Researcher: The surface this nanobody covers consists of two helical stretches and their neighbouring loops on the target, a STAS domain-containing protein from the PVC group.

The target sequence is MYLFEIDKPNNSMHIMLADHFTEEEALELLEKCKARIEEVNPEYKILCDLTALETFEHPAKMIYRNIMDLFNATGAKKIIRLFSDPRQTFGMNIMSTFHYTDDVEIVSTDSLLHALKHLK

The starting nanobody is QVQLQESGGGLVQAGGSLRLSCAASGNLSRLLKMGWYRQAPGKEREFVAGIYRAGYILYADSVKGRFTISRDNAKNTVYLQMNSLKPEDTAVYYCAVVLRRRSPDSPAQTYWGQGTQVTVSS

Structure prediction before any mutation:
Amino acid sequence: MYLFEIDKPNNSMHIMLADHFTEEEALELLEKCKARIEEVNPEYKILCDLTALETFEHPAKMIYRNIMDLFNATGAKKIIRLFSDPRQTFGMNIMSTFHYTDDVEIVSTDSLLHALKHLK
Amino acid sequence: QVQLQESGGGLVQAGGSLRLSCAASGNLSRLLKMGWYRQAPGKEREFVAGIYRAGYILYADSVKGRFTISRDNAKNTVYLQMNSLKPEDTAVYYCAVVLRRRSPDSPAQTYWGQGTQVTVSS
């Protein structure tokens, strides 16, 4: 499952992936991001909360790359990834290397406090 | 430091077409977006269409399939081709240009045109 919301005071998008994240859910999330990207200002931030994620379907990974392409093209400044366990790094480094240029800061942390500090 | 010149608005009958132009001048290094917004009387300004980095294009749902955004990189000009116009498209149309910030501590810079009136009669 996923949740998506806009946090206007922090000029950020908040995405949570939980339990089983499917291809169909990735397609829905992509369309929601496209529809609502203009509710944030340029050089916005993204918090991706993965702390409750159990499985990430392989076809969903391909669609998530398209979501990351949208973020890169539309001027995201910072991508913050929150994990519950540092050992749960299922391909996030590869996806990050593929999709983001030098001018996007990527933060991965297991600390909620550290993630929230990066939103400010 | 960036100046925008809009043109192409006017009065047209429903079902008709108009083409808006926006020429940008000045320092366009670090260009992030060129796009169109509109504001009808008594309503908030709303997004219409935008061209982003690498030619990525987005449309508002209300105009998808009827409007086409394009850019001439040599002239730093963005166009909005508006087909199948409806009375609901009546608004002042604004061009916008967004530049990426020059430093981590400065905001991104947004430049607005003065607007051009589009009126669609039934």

Numbering is sequential along each chain, with no antibody scheme. What does that surface offer?

Modeller: The target's helices present charged K34 and E38 along with I37, L70, A73 and T74. Its loops add P42, acidic E43 and basic K77, so the patch mixes nonpolar surface with charges of both signs. All structures and binding effects here are predicted, not measured.

Researcher: What's the predicted verdict on the first mutation, Q109→Y?

Modeller: Unfavorable: weaker binding. The binder's Q109, in CDR3, has no lasting contact with the target, and the tyrosine variant cannot be placed with confidence. No lost contact explains the result.

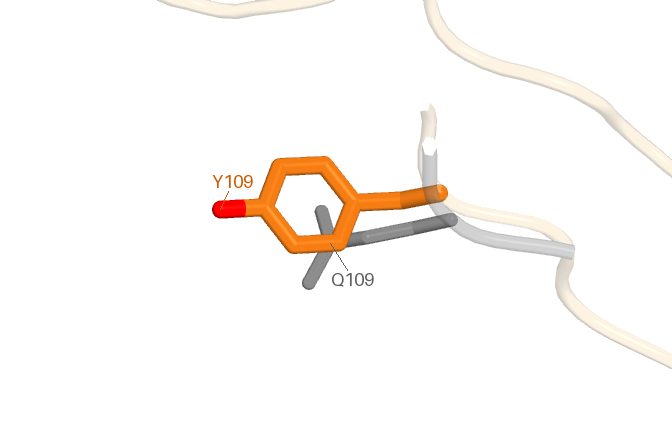
Q109→Y, with the old side chain gray and the new one orange; target residues, blue in close-ups, are too distant to appear. Throughout, dashed lines are the polar contacts of just the one model drawn; some don't hold up in repeat predictions, and the text doesn't count them.

Researcher: Is L32→N predicted to match, exceed or fall short of the starting design?

Modeller: It falls short. The binder's L32, in CDR1, rests against target P42 and G75, whereas asparagine gives no reliable pose. A polar amide is probably a poor substitute for leucine against a proline ring.

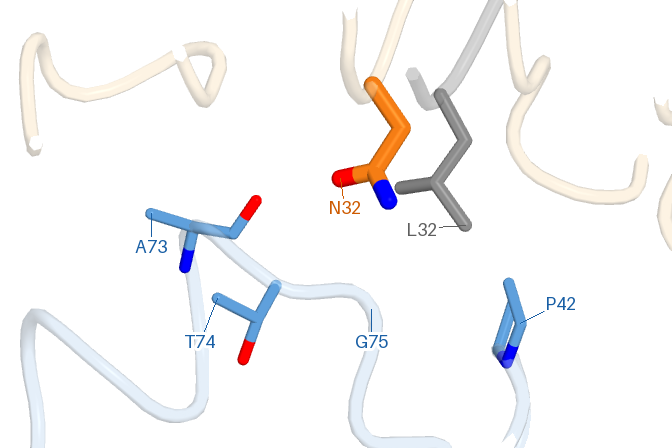
L32→N with target P42, A73, T74 and G75.

Researcher: Say the binder carries R102→L. Gain, loss or no real change?

Modeller: A predicted loss. This CDR3 arginine has no consistent partner on the target, yet with leucine the binding arrangement becomes uncertain. The contacts don't say why.

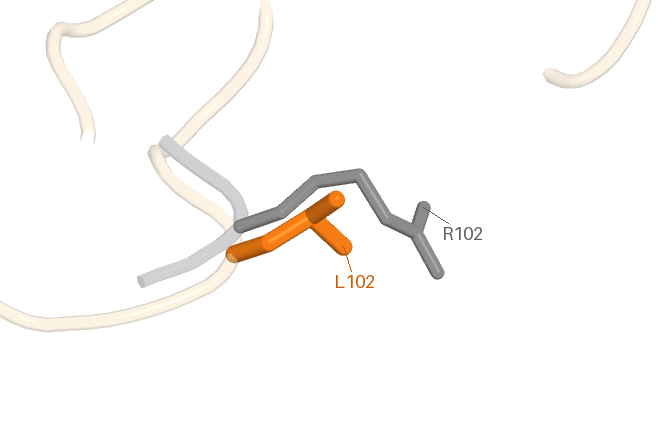
R102→L, with no target residue close enough to draw.

Researcher: What does L58→T do to modelled binding?

Modeller: It enhances it. In the binder's CDR2, leucine leans on target K34, while threonine packs against target E38 and hydrogen-bonds to it. A small hydroxyl-bearing side chain plausibly suits that carboxylate. Binder Y37 gives up its own hydrogen bond to E38, but binder R30 gains a salt bridge to target D103, and binder R100 packs against D103 and bonds to the target's N72 backbone. This becomes the best design so far, and the next round builds on it.

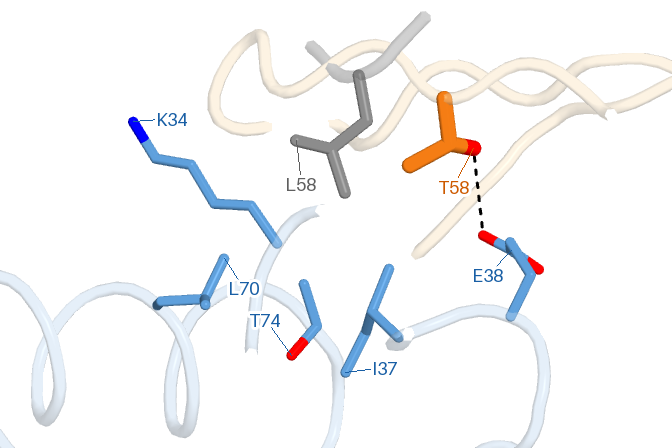
L58→T with target K34, I37, E38, L70 and T74.

Researcher: Does K33→R do anything to predicted binding?

Modeller: Not really, it's about neutral. The binder's K33, in CDR1, forms a salt bridge with target E38, while arginine lies against target P42 instead. Binder F47 and Y52 also lose hold of E38, and the R30 bridge goes. Binder K64 now pairs with E38, which may compensate, although it comes with the binder's acidic D61 close by. Lysine stays.

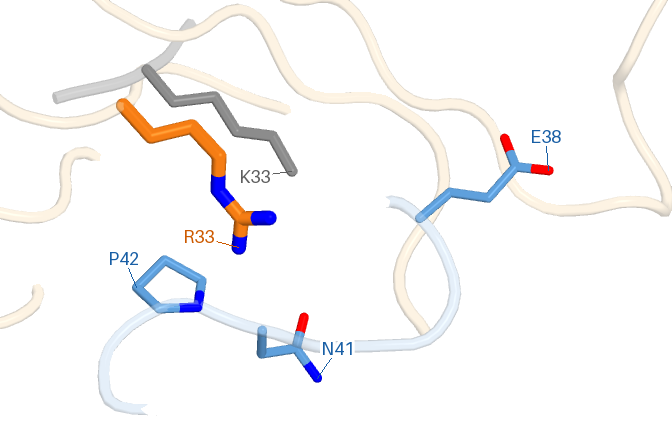
K33→R with target E38, N41 and P42.

Researcher: With T58 in place, would L32→N strengthen the grip?

Modeller: No, the predicted grip is much weaker. The binder's leucine now covers target P42, T74 and G75, and asparagine again leaves no trustworthy pose. Losing that nonpolar cover is the likely cost.

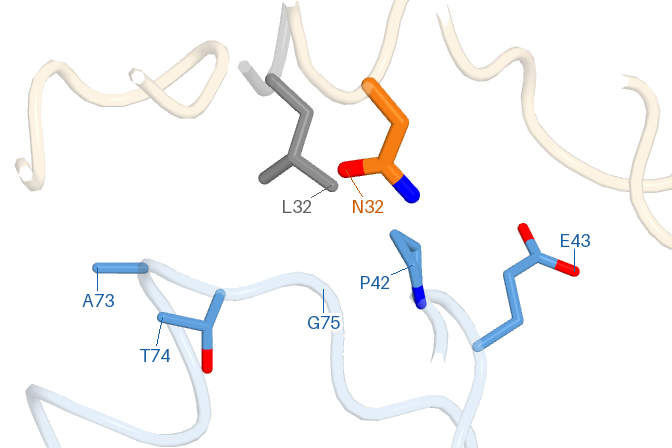
L32→N with target P42, E43, A73, T74 and G75.

Researcher: What's the verdict on Q109→Y in this background?

Modeller: Unfavorable: weaker predicted binding. Neither glutamine nor tyrosine keeps in touch with the target, so the ring adds no interface, and the reason for the decline is unclear.

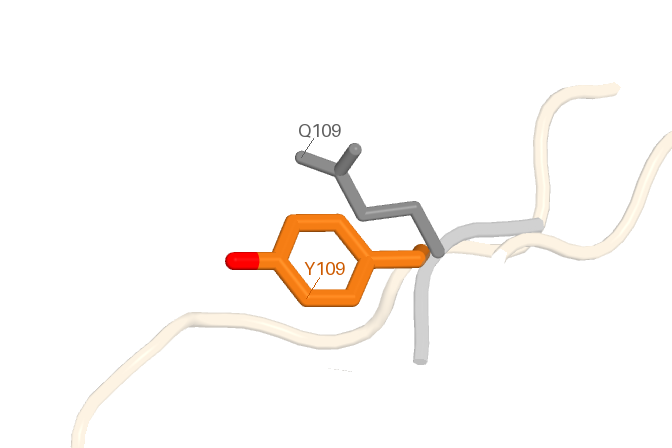
Q109→Y, with no target residue within drawing range.

Researcher: How does A108→T compare with the best design so far?

Modeller: Its predicted binding falls short. The binder's A108, in CDR3, sits against target E43, but threonine only grazes P42 and E43. Binder R100 also loses its bond to the target's N72 backbone. The branched side chain may keep the loop from settling as closely.

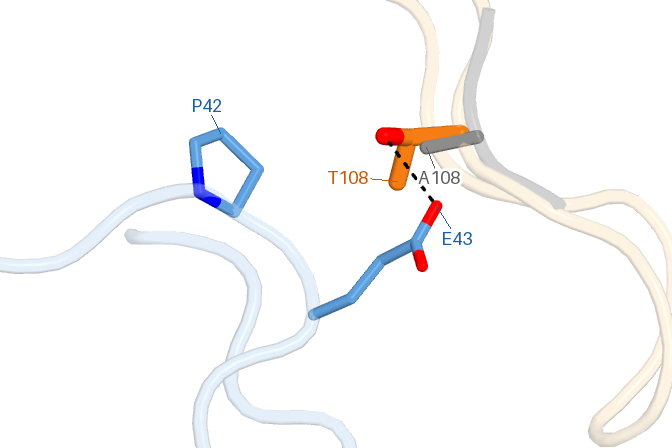
A108→T with target P42 and E43.

Researcher: Suppose the next mutation is R101→E. Gain, loss or no change?

Modeller: A predicted gain. This CDR3 arginine lies against target E43 and K77, putting its positive charge near the lysine's. Glutamate makes no persistent contact, so the benefit may come from removing that repulsion or from an accompanying shift in pose. Binder L32 gains target E43, and binder K33 and Y52 close onto target P42. In exchange, L32 leaves target G75, and the binder's R30 bridge and R100 backbone bond are lost. E101 joins T58 in the best design so far.

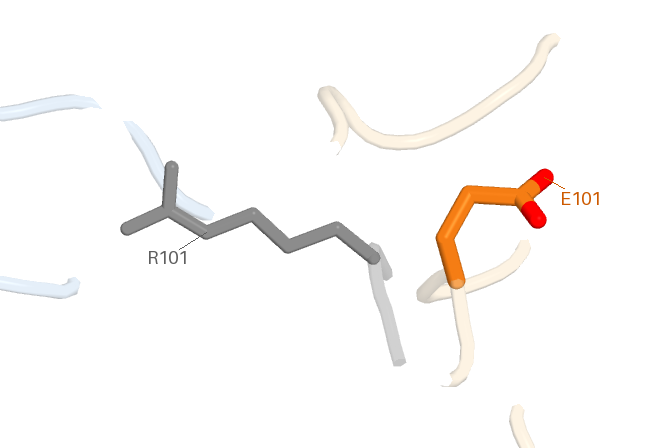
R101→E, with the old binder laid onto the new pose and no target residue close enough to draw.

Researcher: What does K33→R do to binding now?

Modeller: It sharply impairs predicted binding. Here the binder's lysine both pairs with target E38 and packs against P42, and arginine yields no dependable pose. Since the same swap is neutral in the earlier background, I infer that the shifted arrangement is less able to accommodate its bulkier tip.

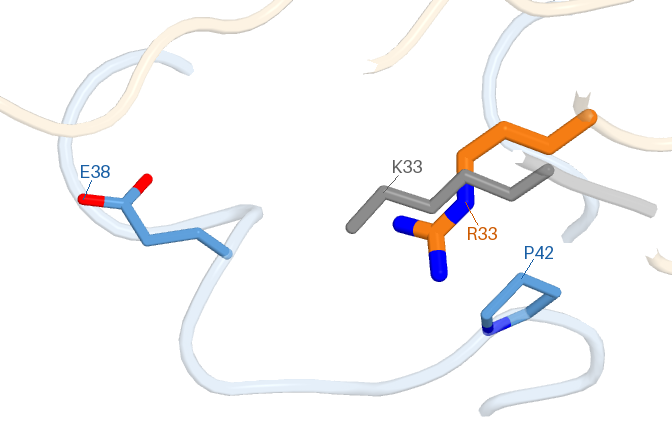
K33→R with target E38 and P42.

Researcher: Does L32→N make any difference alongside E101?

Modeller: Yes, it greatly weakens modelled binding. The binder's leucine now lies on target P42 and E43, and the asparagine variant again has no convincing placement. P42 is leucine's partner in all three backgrounds, which suggests that this nonpolar contact is what matters.

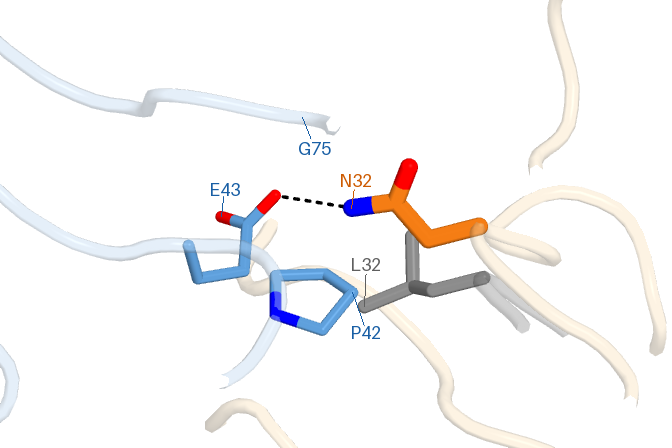
L32→N with target P42, E43 and G75.

Researcher: Would Q109→Y tighten the grip of this version?

Modeller: No, it is predicted to loosen it greatly. The binder's glutamine still has no regular target contact, and tyrosine leaves the pose unresolved. An effect on the shape of CDR3 is conceivable, but the contacts offer no explanation.

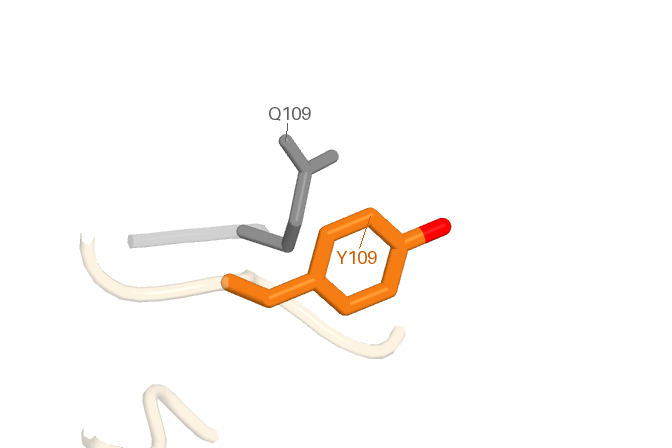
Q109→Y, with no target residue near enough to show.

Researcher: What's the verdict on A54→L?

Modeller: Strongly unfavorable: much weaker predicted binding. The binder's A54, in CDR2, just brushes target A73. Leucine finds no stable contact, and the binder changes position. There may be too little room for a larger side chain in the previous pose.

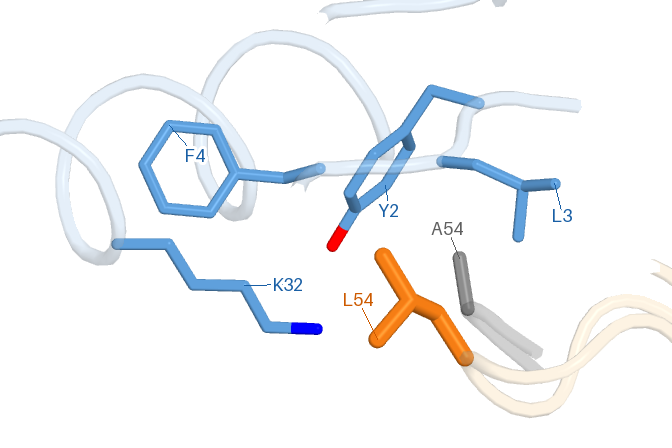
A54→L, with the old binder laid onto the new pose, and target Y2, L3, F4 and K32.

Researcher: Does T58→H match, exceed or fall short of the best design so far?

Modeller: It falls far short in predicted binding. Histidine packs against target I37 and E38 but lacks threonine's hydrogen bond to E38. The pose moves: binder K33 and Y52 leave target P42, and binder L32 trades target E43 for T74 and G75. The binder's R30 bridge returns without rescuing the design. Both leucine and histidine are larger than threonine and miss that bond, so size and hydrogen bonding may each count.

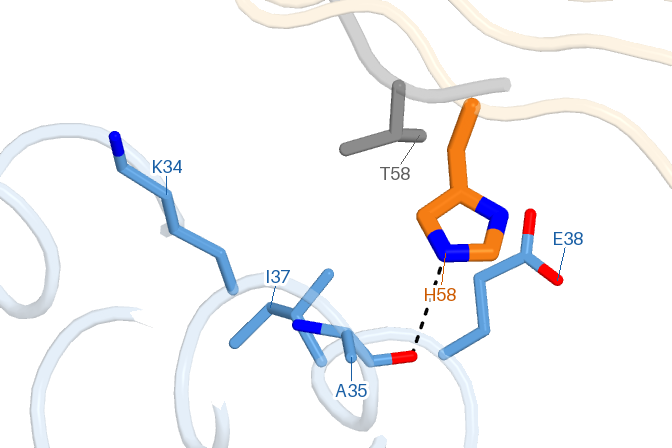
T58→H with target K34, A35, I37 and E38.

Researcher: Say Y52→N goes into the binder. Gain, loss or no real change?

Modeller: A large predicted loss. This CDR2 tyrosine hydrogen-bonds to target E38 while packing against P42 and T74. With asparagine, no credible pose emerges. An amide can hydrogen-bond too, but it probably lacks the reach and broad face to do both jobs.

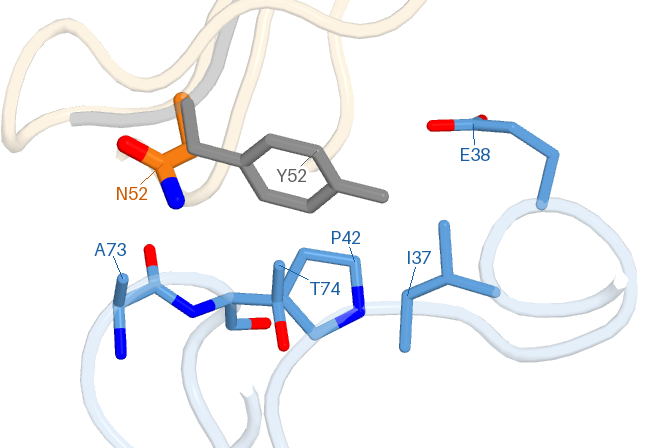
Y52→N, with the variant laid onto the earlier design's pose, and target I37, E38, P42, A73 and T74.

Researcher: What does Y56→T do to binding?

Modeller: It badly impairs predicted binding. The binder's Y56, also in CDR2, spreads over target L70, A73 and T74, while threonine scarcely reaches L70. The pose shifts, with the same contacts exchanged elsewhere as for T58→H. This largely nonpolar stretch of helix seems to need a broad side chain, and keeping a hydroxyl is not enough.

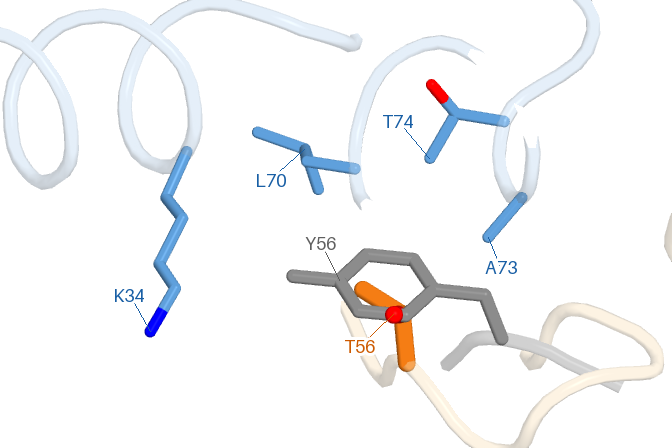
Y56→T with target K34, L70, A73 and T74.

Researcher: Does L28→P do anything to binding?

Modeller: Yes, it is predicted to strengthen it, and the mutation is kept. Neither residue at this CDR1 position has a sustained contact with the target, so the contacts don't explain the gain. Proline restricts the backbone and might steady the loop carrying binder L32 and K33, but that is conjecture.

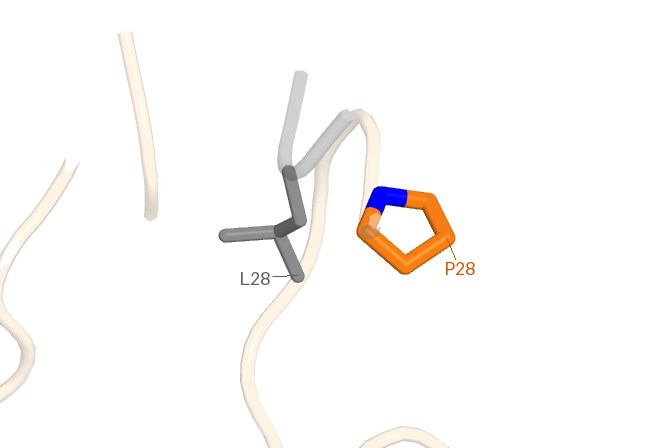
L28→P, with no target residue close enough to draw.

Researcher: Which design is best overall?

Modeller: The one carrying L28→P/L58→T/R101→E. Its predicted binding is far better than the starting nanobody's, although confidence in the modelled interface is only moderate.

Its sequence is QVQLQESGGGLVQAGGSLRLSCAASGNPSRLLKMGWYRQAPGKEREFVAGIYRAGYITYADSVKGRFTISRDNAKNTVYLQMNSLKPEDTAVYYCAVVLRERSPDSPAQTYWGQGTQVTVSS

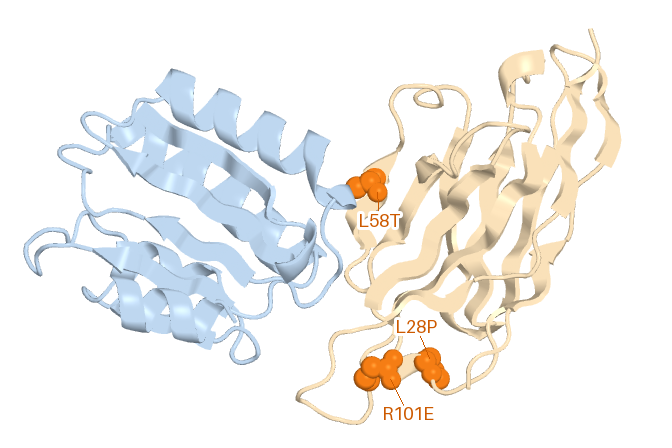
The whole final complex, with the target pale blue, the binder pale orange and the side chains that differ from the start as orange spheres.

Researcher: So what does this target want from a binder?

Modeller: The predictions favor a binder organized around target E38 and P42. E38 takes a salt bridge from a lysine at binder position 33, hydrogen bonds from a tyrosine at 52 and a compact threonine at 58, and packing from binder F47. P42 is covered by a nonpolar leucine at 32, together with binder K33, Y52 and V98. The target's L70, A73 and T74 suit a broad aromatic at binder position 56, with a small alanine at 54 that rests on A73 in the final model. Binder R100 supplies a salt bridge to target E43. Away from direct contact, the predictions prefer proline to leucine at 28, and glutamate at 101 to an arginine near target K77.

They argue against asparagine at binder position 32, shrinking either tyrosine at 52 or 56, adding bulk at 54, 58 or 108, and arginine at 33 once E101 is present. They also disfavor leucine at 102 and tyrosine at 109, so a position that makes no steady contact with the target is not necessarily free to change.